Designing a nanobody against a Bacillota acyltransferase

Target sequence: MLYRNTGLYLDSNQAVIEIGDHTFLNRRSEILCKQNVRIGSHCAISWDVTITDTDYHELEGTETTSPVVIGDHVWIGCRATILKGVTIGPGAVVAAGAVVSKDVPARTLVAGVPAKPIRDNVIWSL

Starting nanobody: QVQLVESGGGLVQAGGSLRLSCAASGATFSIGLMTWFRQAPGKEREFVAAVRLDFGDTTYLPSVKGRFTISRDNAKNTVYLQMSSLKPEDTAVYYCGGIPPGSIATEGNVVYWGQGTQVTVSS

Modelled complex:
């Protein structure tokens, strides 16, 4: 389910966005995709979230695009940013306002800029 | 508006089993997670297990994982804690807690508490 003013941006001929069943993106959230962004089932993506698989800055010899993979039952808090190449394990929670630049293990709460693990073995519901 | 009632506590020998029940009544749609906490004498209350009422996902305190199983019966608005291979250190008052949707399972997020049921494991 996509709420008001959400954006799915396919910025290349090869870009693919996949979103599983029972996942929603709330108001003003956007996915910026040049290669691949995959989001599992039963995820809650809050408002004003940005998910991008690319830096959009092409510097000499550096990789600017790498796939984002988000597992099942992930909660992404409002105003969080998910950066290129990140894998978020199932059941993880990304706190509001967090900037995620590294993988998040399953069922882990991460917070901050840059996001860091705060708690293991979390469980959440909507 | 939600009432939680625990039952099933008692005295058991080490290695034994007990099943705790937590029956919920009232506005039960306001609960997203059901939890168990326990408090041993002189210690802080600690998380034991939680179950997500919509899809049944569970999590456990590491020291009880593999010995305790939390389960739900949504038709009866009841959550169970099956405790096996009990040890004297499992002796505590066990509390059922209800957490509204949109929260993670922490003691501070519990809005509805039961009265507690005593579990005593003799050596």
């Amino acid at each position: 389910m996509l709420y008001r003013n959400t954006g799915l941006y396919l910025d290349s001929n090869q870009a693919v966005i996949e979103i599983g069943d029972h996942t929603f993106l709330n108001r003003r959230s956007e996915i910026l995709c040049k290669q691949n962004v995959r989001i599992g089932s039963h995820c809650a993506i809050s408002w004003d979230v940005t998910i991008t698989d690319t830096d959009y800055h092409e510097l000499e010899g550096t990789e600017t695009t790498s796939p984002v993979v988000i597992g099942d039952h992930v909660w992404i808090g409002c105003r969080a940013t998910i950066l290129k190449g990140v894998t978020i394990g199932p059941g993880a929670v990304v706190a509001a306002g967090a900037v995620v630049s590294k993988d998040v293990p399953a069922r882990t709460l991460v917070a901050g800029v840059p996001a860091k693990p705060i708690r293991d073995n979390v469980i959440w519901s909507l | 508006q939600v009432q939680l009632v625990e039952s099933g506590g008692g005295l058991v020998q080490a290695g034994g089993s007990l099943r705790l029940s937590c029956a919920a009544s009232g506005a039960t749609f306001s609960i997203g997670l059901m939890t168990w906490f326990r408090q041993a004498p002189g210690k802080e209350r600690e998380f034991v297990a939680a179950v997500r009422l919509d899809f049944g996902d569970t999590t456990y305190l590491p020291s009880v994982k593999g010995r305790f199983t939390i389960s739900r019966d949504n038709a009866k608005n009841t959550v169970y804690l099956q405790m096996s291979s009990l040890k004297p250190e499992d002796t505590a008052v066990y509390y059922c807690g209800g957490i509204p949707p949109g929260s993670i399972a922490t003691e501070g997020n519990v809005v509805y508490w039961g009265q507690g049921t005593q579990v005593t494991v003799s050596s």

The site centres on the target's C-terminal stretch, Asn121 to Leu126. It also takes in loop residues His42, Ala44, His73, Trp75, Val93 and Arg107, and strand residues Leu109 and Arg119. Numbering runs sequentially along each chain, without an antibody scheme, and every swap is in the binder. All structures and binding outcomes here are computed predictions, not measurements.

1. Does I104L bind the target more tightly than the running best, the starting design? Result: No, predicted binding is weaker. Ile104, in CDR3, packs against the target's Ile123 and Trp124. Leucine is equally greasy but branches farther from the backbone, and the variant finds no reliable pose, so shape may matter here.

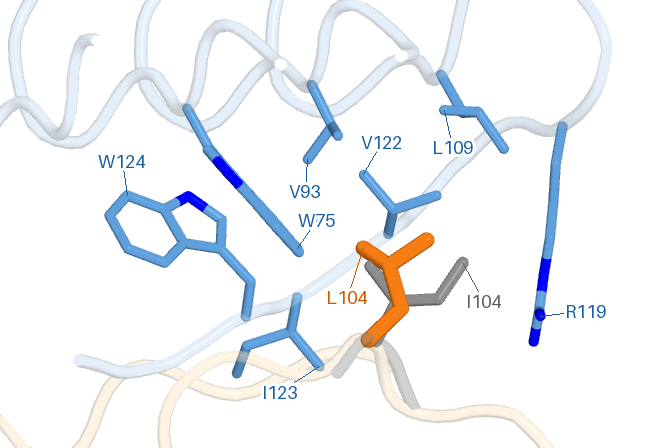
I104L near target Ile123 and Trp124, with the old side chain gray, the new one orange and target residues blue. These views use one predicted model apiece and draw its polar contacts as dashes; only those that persist from model to model count as bonds in the text.

2. Should we worry that L33Y+R52K+S103L harms binding? Result: Yes, binding is predicted to worsen. Leu33 (CDR1) and Arg52 (CDR2) rest against the target's Ile123, Trp124 and Ser125, which Ser103 (CDR3) only grazes. Two larger side chains might crowd this stretch, but the variant's placement is uncertain.

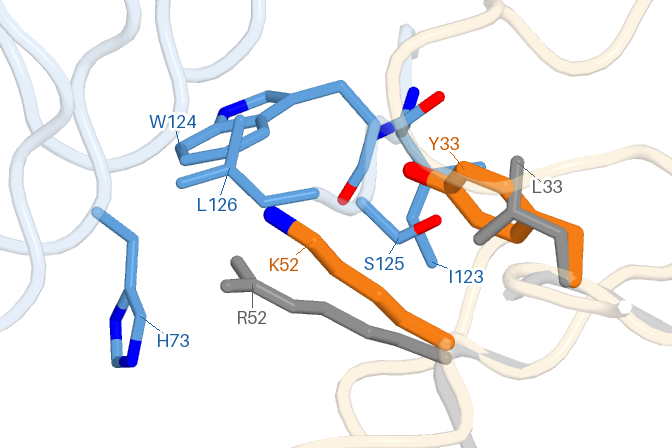
R52K and L33Y, laid onto the earlier pose, near target Ile123 to Ser125.

3. Is a colleague right that T106D binds more poorly than the running best? Result: Yes, according to the prediction. Thr106, in CDR3, lies against the target's Arg119. Aspartate could pair with that positive charge, yet no dependable complex emerges, and the contacts do not explain the loss.

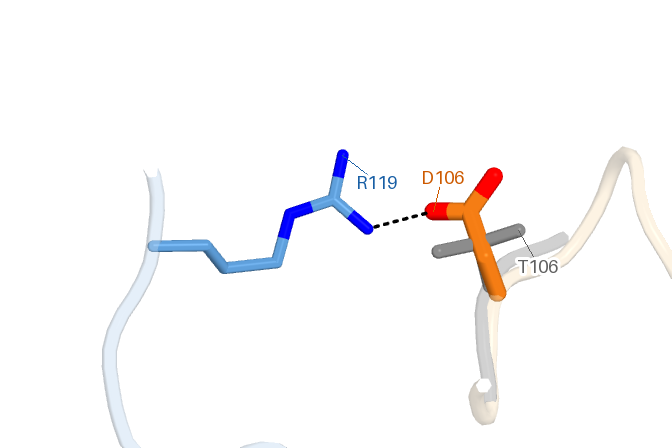
T106D beside target Arg119.

4. Does F55L tighten binding? Result: No, modelled binding is weaker. Phe55, in CDR2, packs against the target's His42. Leucine lacks a flat ring to lay against histidine, a plausible cost, though its own position remains unresolved.

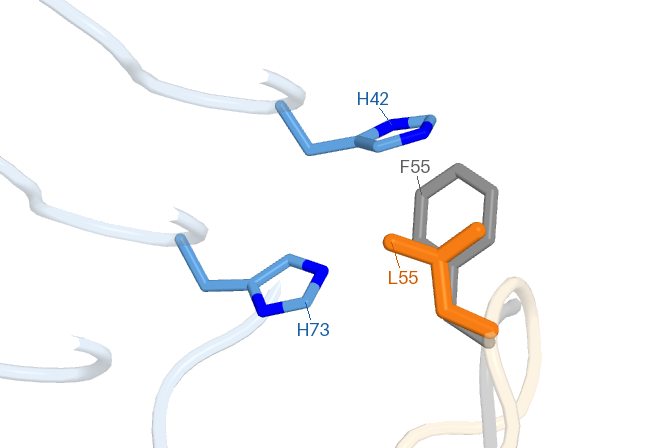
F55L near target His42 and His73.

5. Is R52Y+P101L+I104F a cause for concern? Result: Yes, binding is expected to suffer. Binder Arg52 and Ile104 both meet the target's Ile123 and Trp124, while Pro101 (CDR3) touches its Leu126. The swaps add two rings and remove proline's rigidity; without a trustworthy pose, none can be singled out.

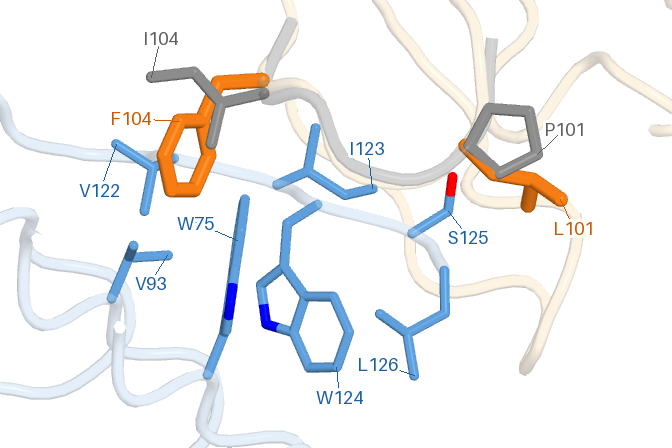
I104F and P101L, laid onto the earlier pose, near target Ile123 to Leu126.

6. Is it true that I99V+G102M+T106D binds more poorly than the running best? Result: No, it is predicted to bind far more strongly, and it becomes the running best. All three swaps lie in CDR3. Gly102 offers only a backbone hydrogen bond to the target's Ser125. Met102 keeps it and packs against target Ala44, Trp75, Trp124 and Leu126, a hydrophobic patch that suits a flexible, nonpolar chain. Asp106 forms a salt bridge with target Arg119, while position 99 makes no steady contact before or after.

Elsewhere, binder Gly32 gains a backbone hydrogen bond to target Ser125, binder Arg52 shifts its packing from target Ser125 to His73, and binder Ile104 leaves target Trp124. Since T106D alone fares worse, Met102 is a likely contributor, but this trial cannot divide the credit.

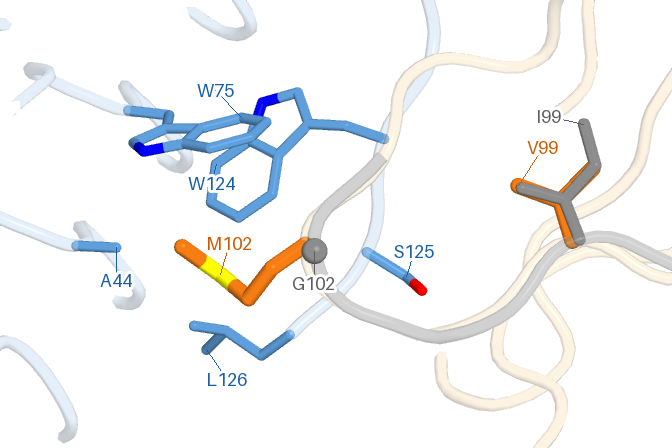
G102M and I99V, with target Ala44, Trp75, Trp124 and Leu126.

7. Does T58I bind more tightly than the new running best? Result: No, computed binding is weaker. Thr58, in CDR2, hydrogen-bonds through its backbone to the target's Arg107, and isoleucine does the same. The contacts leave this drop unexplained.

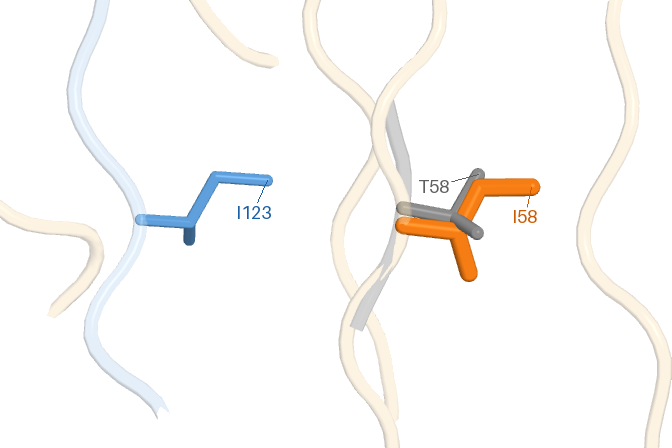
T58I, with target Ile123.

8. Might R52H+P101L+M102F damage binding? Result: Yes, predicted binding falls sharply. Binder Arg52 hydrogen-bonds to the target's His73, Pro101 meets its Leu126, and Met102 covers its hydrophobic patch. Histidine may be too short and phenylalanine too rigid, but the variant cannot be placed reliably.

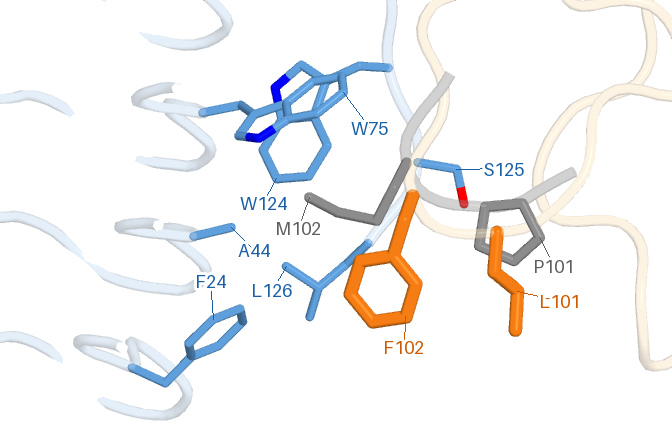
M102F and P101L near target Trp75, Trp124 and Leu126.

9. Is a colleague right to expect poorer binding from G32P+L33Q+S103T? Result: Yes, the prediction is much poorer. Proline restricts the CDR1 backbone where Gly32 bonds to the target's Ser125, glutamine makes Leu33's greasy contact polar, and threonine enlarges the lightly touching Ser103. Any could contribute; no convincing pose appears.

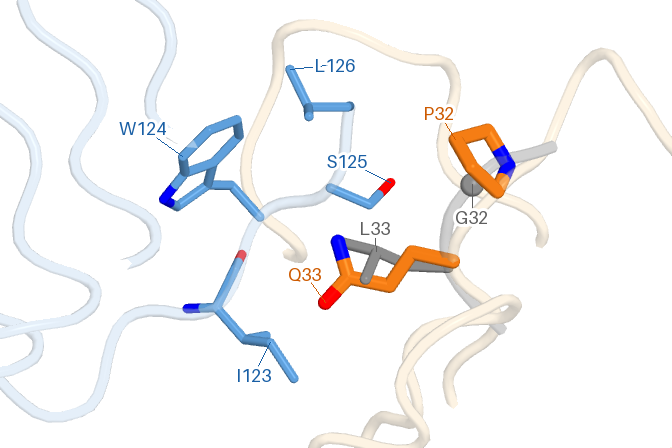
L33Q and G32P, laid onto the earlier pose, near target Ile123 to Leu126.

10. Does L33D+I104L+A105V strengthen binding? Result: No, modelled binding is far weaker, with no settled pose. In the running best, Ile104 packs against target Val93, Leu109 and Val122, and Ala105 shares a backbone hydrogen bond with target Ile123. Replacing Leu33 puts a charge beside the target's nonpolar Ile123 and Trp124, which may be costly.

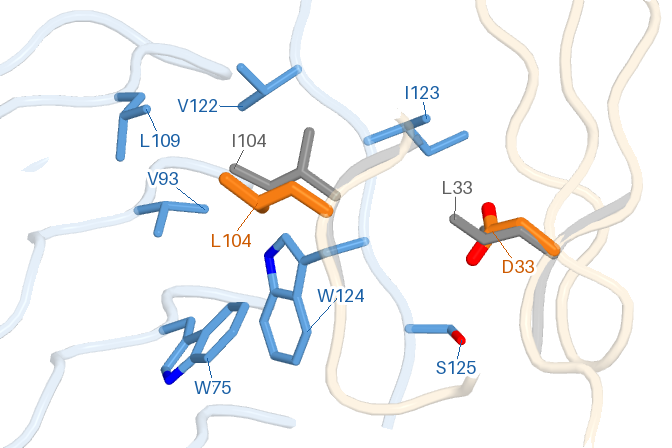
I104L and L33D, laid onto the earlier pose, near target Val93, Leu109 and Val122 to Ser125.

11. Should we worry about R52N+M102G+I104L? Result: Yes, binding is predicted to worsen greatly. Binder Asn52 loses target His73, though it keeps Ile123 and bonds to the Trp124 backbone. Binder Gly102 retains only its backbone bond, and Leu104 merely brushes the target. The binder's Gly32, Thr59 and Ala105 each lose a hydrogen bond. New packing by its Phe55 and Asp57, on target His73 and Ile123 respectively, apparently cannot compensate.

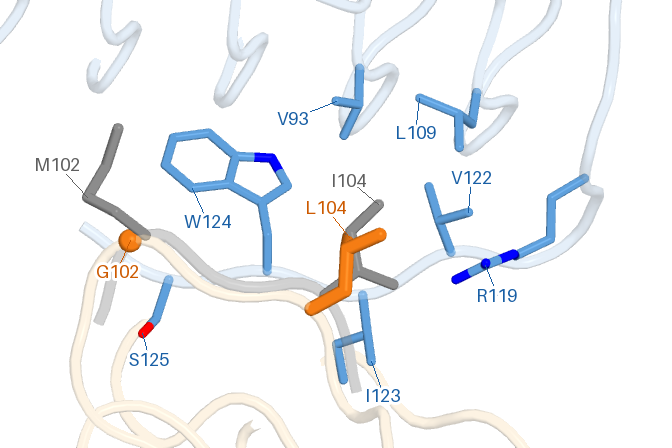
I104L and M102G, with target Val93, Leu109 and Val122 to Ser125.

12. Is it true that L33F+T58Y+T59R binds more poorly? Result: Yes, far more poorly in the prediction. Thr59, in CDR2, hydrogen-bonds to the target's Arg107 and packs against its Ile123. An arginine there might repel Arg107, and rings at binder positions 33 and 58 add bulk, but no firm pose confirms either idea.

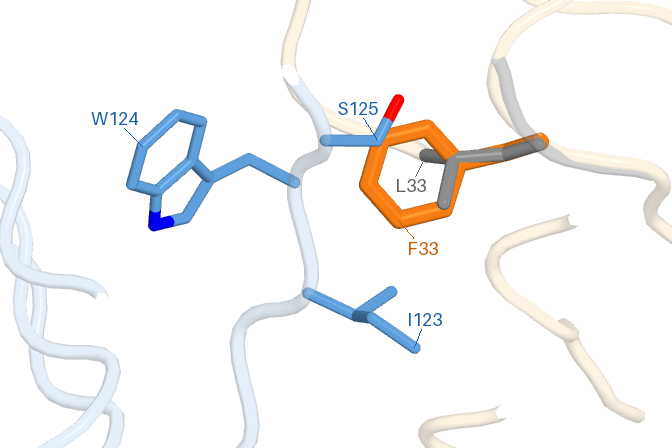
L33F, laid onto the earlier pose, near target Ile123 to Ser125.

13. Does G32P+A50P+T58V bind more tightly? Result: No, computed binding is much weaker and the placement uncertain. Binder Gly32 and Thr58 bond through their backbones to target Ser125 and Arg107 respectively, while Ala50 (CDR2) skims target Ile123. Two prolines could distort the backbone supporting these contacts.

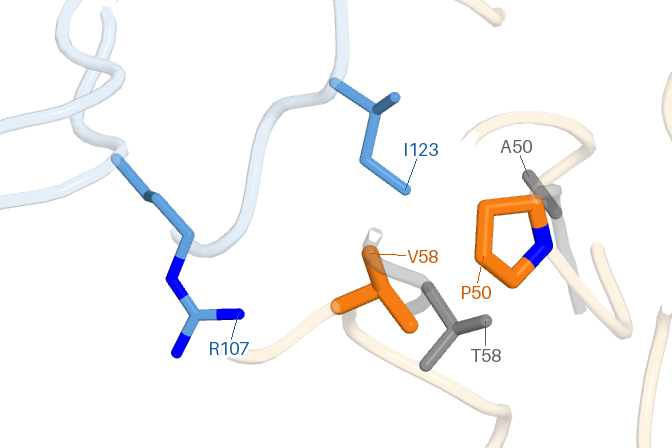
T58V and A50P near target Arg107 and Ile123.

14. Could M102G hurt binding? Result: Yes, a large loss is predicted, and the pose becomes unreliable. Glycine has no side chain to cover the target's Ala44, Trp75, Trp124 and Leu126. This lone swap isolates Met102 and suggests that its packing anchors the running best.

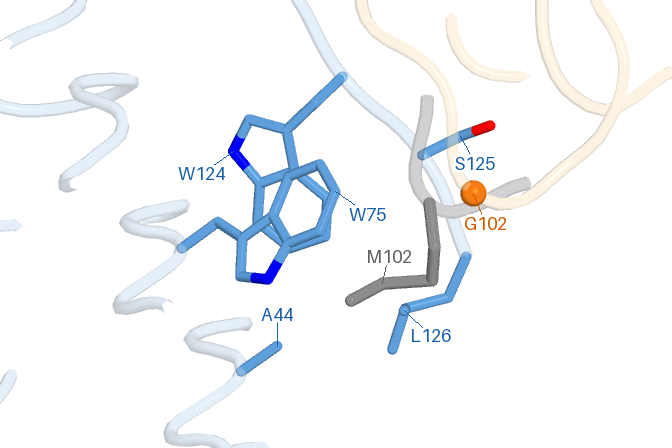
M102G near target Ala44, Trp75, Trp124 and Leu126.

15. Is a colleague right that D54A+T59P+P101D weakens binding? Result: Yes, predicted binding drops steeply. Asp54, in CDR2, only skirts the target's Ser125 and Leu126. Proline removes the binder's Thr59 hydroxyl, and Asp101 would bring charge beside target Leu126. With no credible pose, the cause stays open.

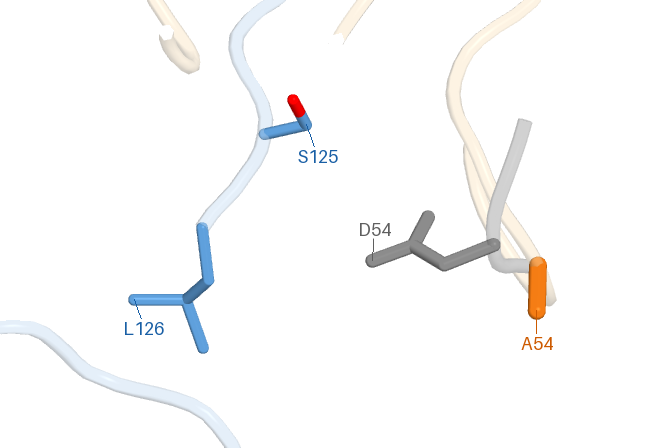
D54A, laid onto the earlier pose, near target Ser125 and Leu126.

16. Does I104L bind more tightly than the running best, which now carries Met102 and Asp106? Result: Yes, it is predicted to bind more tightly, and it is kept. Ile104's packing on target Val93, Leu109 and Val122 gives way to glancing contacts with these and their neighbours. Hydrogen bonds from binder Thr59 to target Arg107 and from binder Ala105 to target Ile123 disappear, so the contacts do not explain the gain. The contrast with trial 1 shows that a swap's effect can depend on its surroundings.

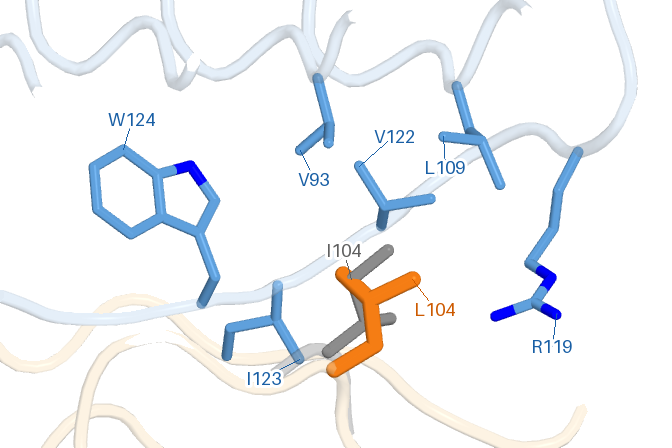
I104L near target Val93, Leu109 and Val122.

The best design overall carries I99V+G102M+I104L+T106D. Its predicted binding is far better than the start's, and its modelled interface is moderately confident.

Final nanobody: QVQLVESGGGLVQAGGSLRLSCAASGATFSIGLMTWFRQAPGKEREFVAAVRLDFGDTTYLPSVKGRFTISRDNAKNTVYLQMSSLKPEDTAVYYCGGVPPMSLADEGNVVYWGQGTQVTVSS

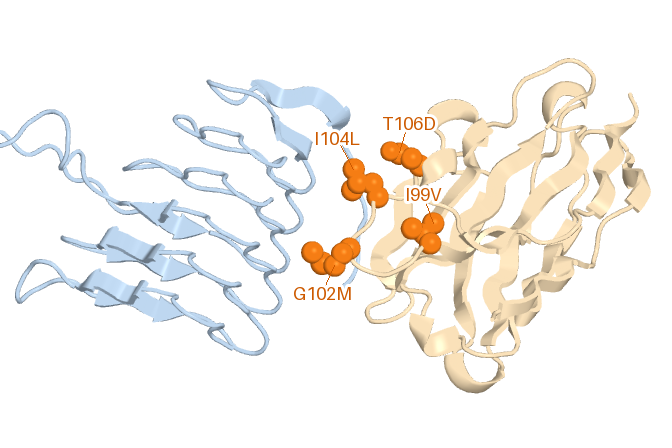
The whole final complex, with the target pale blue, the binder pale orange and side chains that differ from the start as orange spheres.

What does this target want? The predictions favor a binder that grips its C-terminal stretch with nonpolar packing and backbone hydrogen bonds. The clearest preference is methionine at binder position 102, covering target Ala44, Trp75, Trp124 and Leu126 while its backbone bonds to Ser125. Alongside it, they favor Leu104 and an acidic Asp106 facing target Arg119, though neither helps alone in the starting design.

They also favor keeping the binder's aromatic Phe55 against target His42, and its Thr58, whose backbone bonds to target Arg107. Binder Gly32, Leu33, Arg52, Thr59 and Pro101 supply further contacts: a backbone bond, greasy packing, a long polar reach to target His73, and close fits against target Ile123 and Leu126. These five are changed only in combinations, so their individual needs are less certain. The predictions argue against stripping the side chain from position 102 and, more tentatively, against new prolines in CDR1 or CDR2 and rings or polar groups at position 33.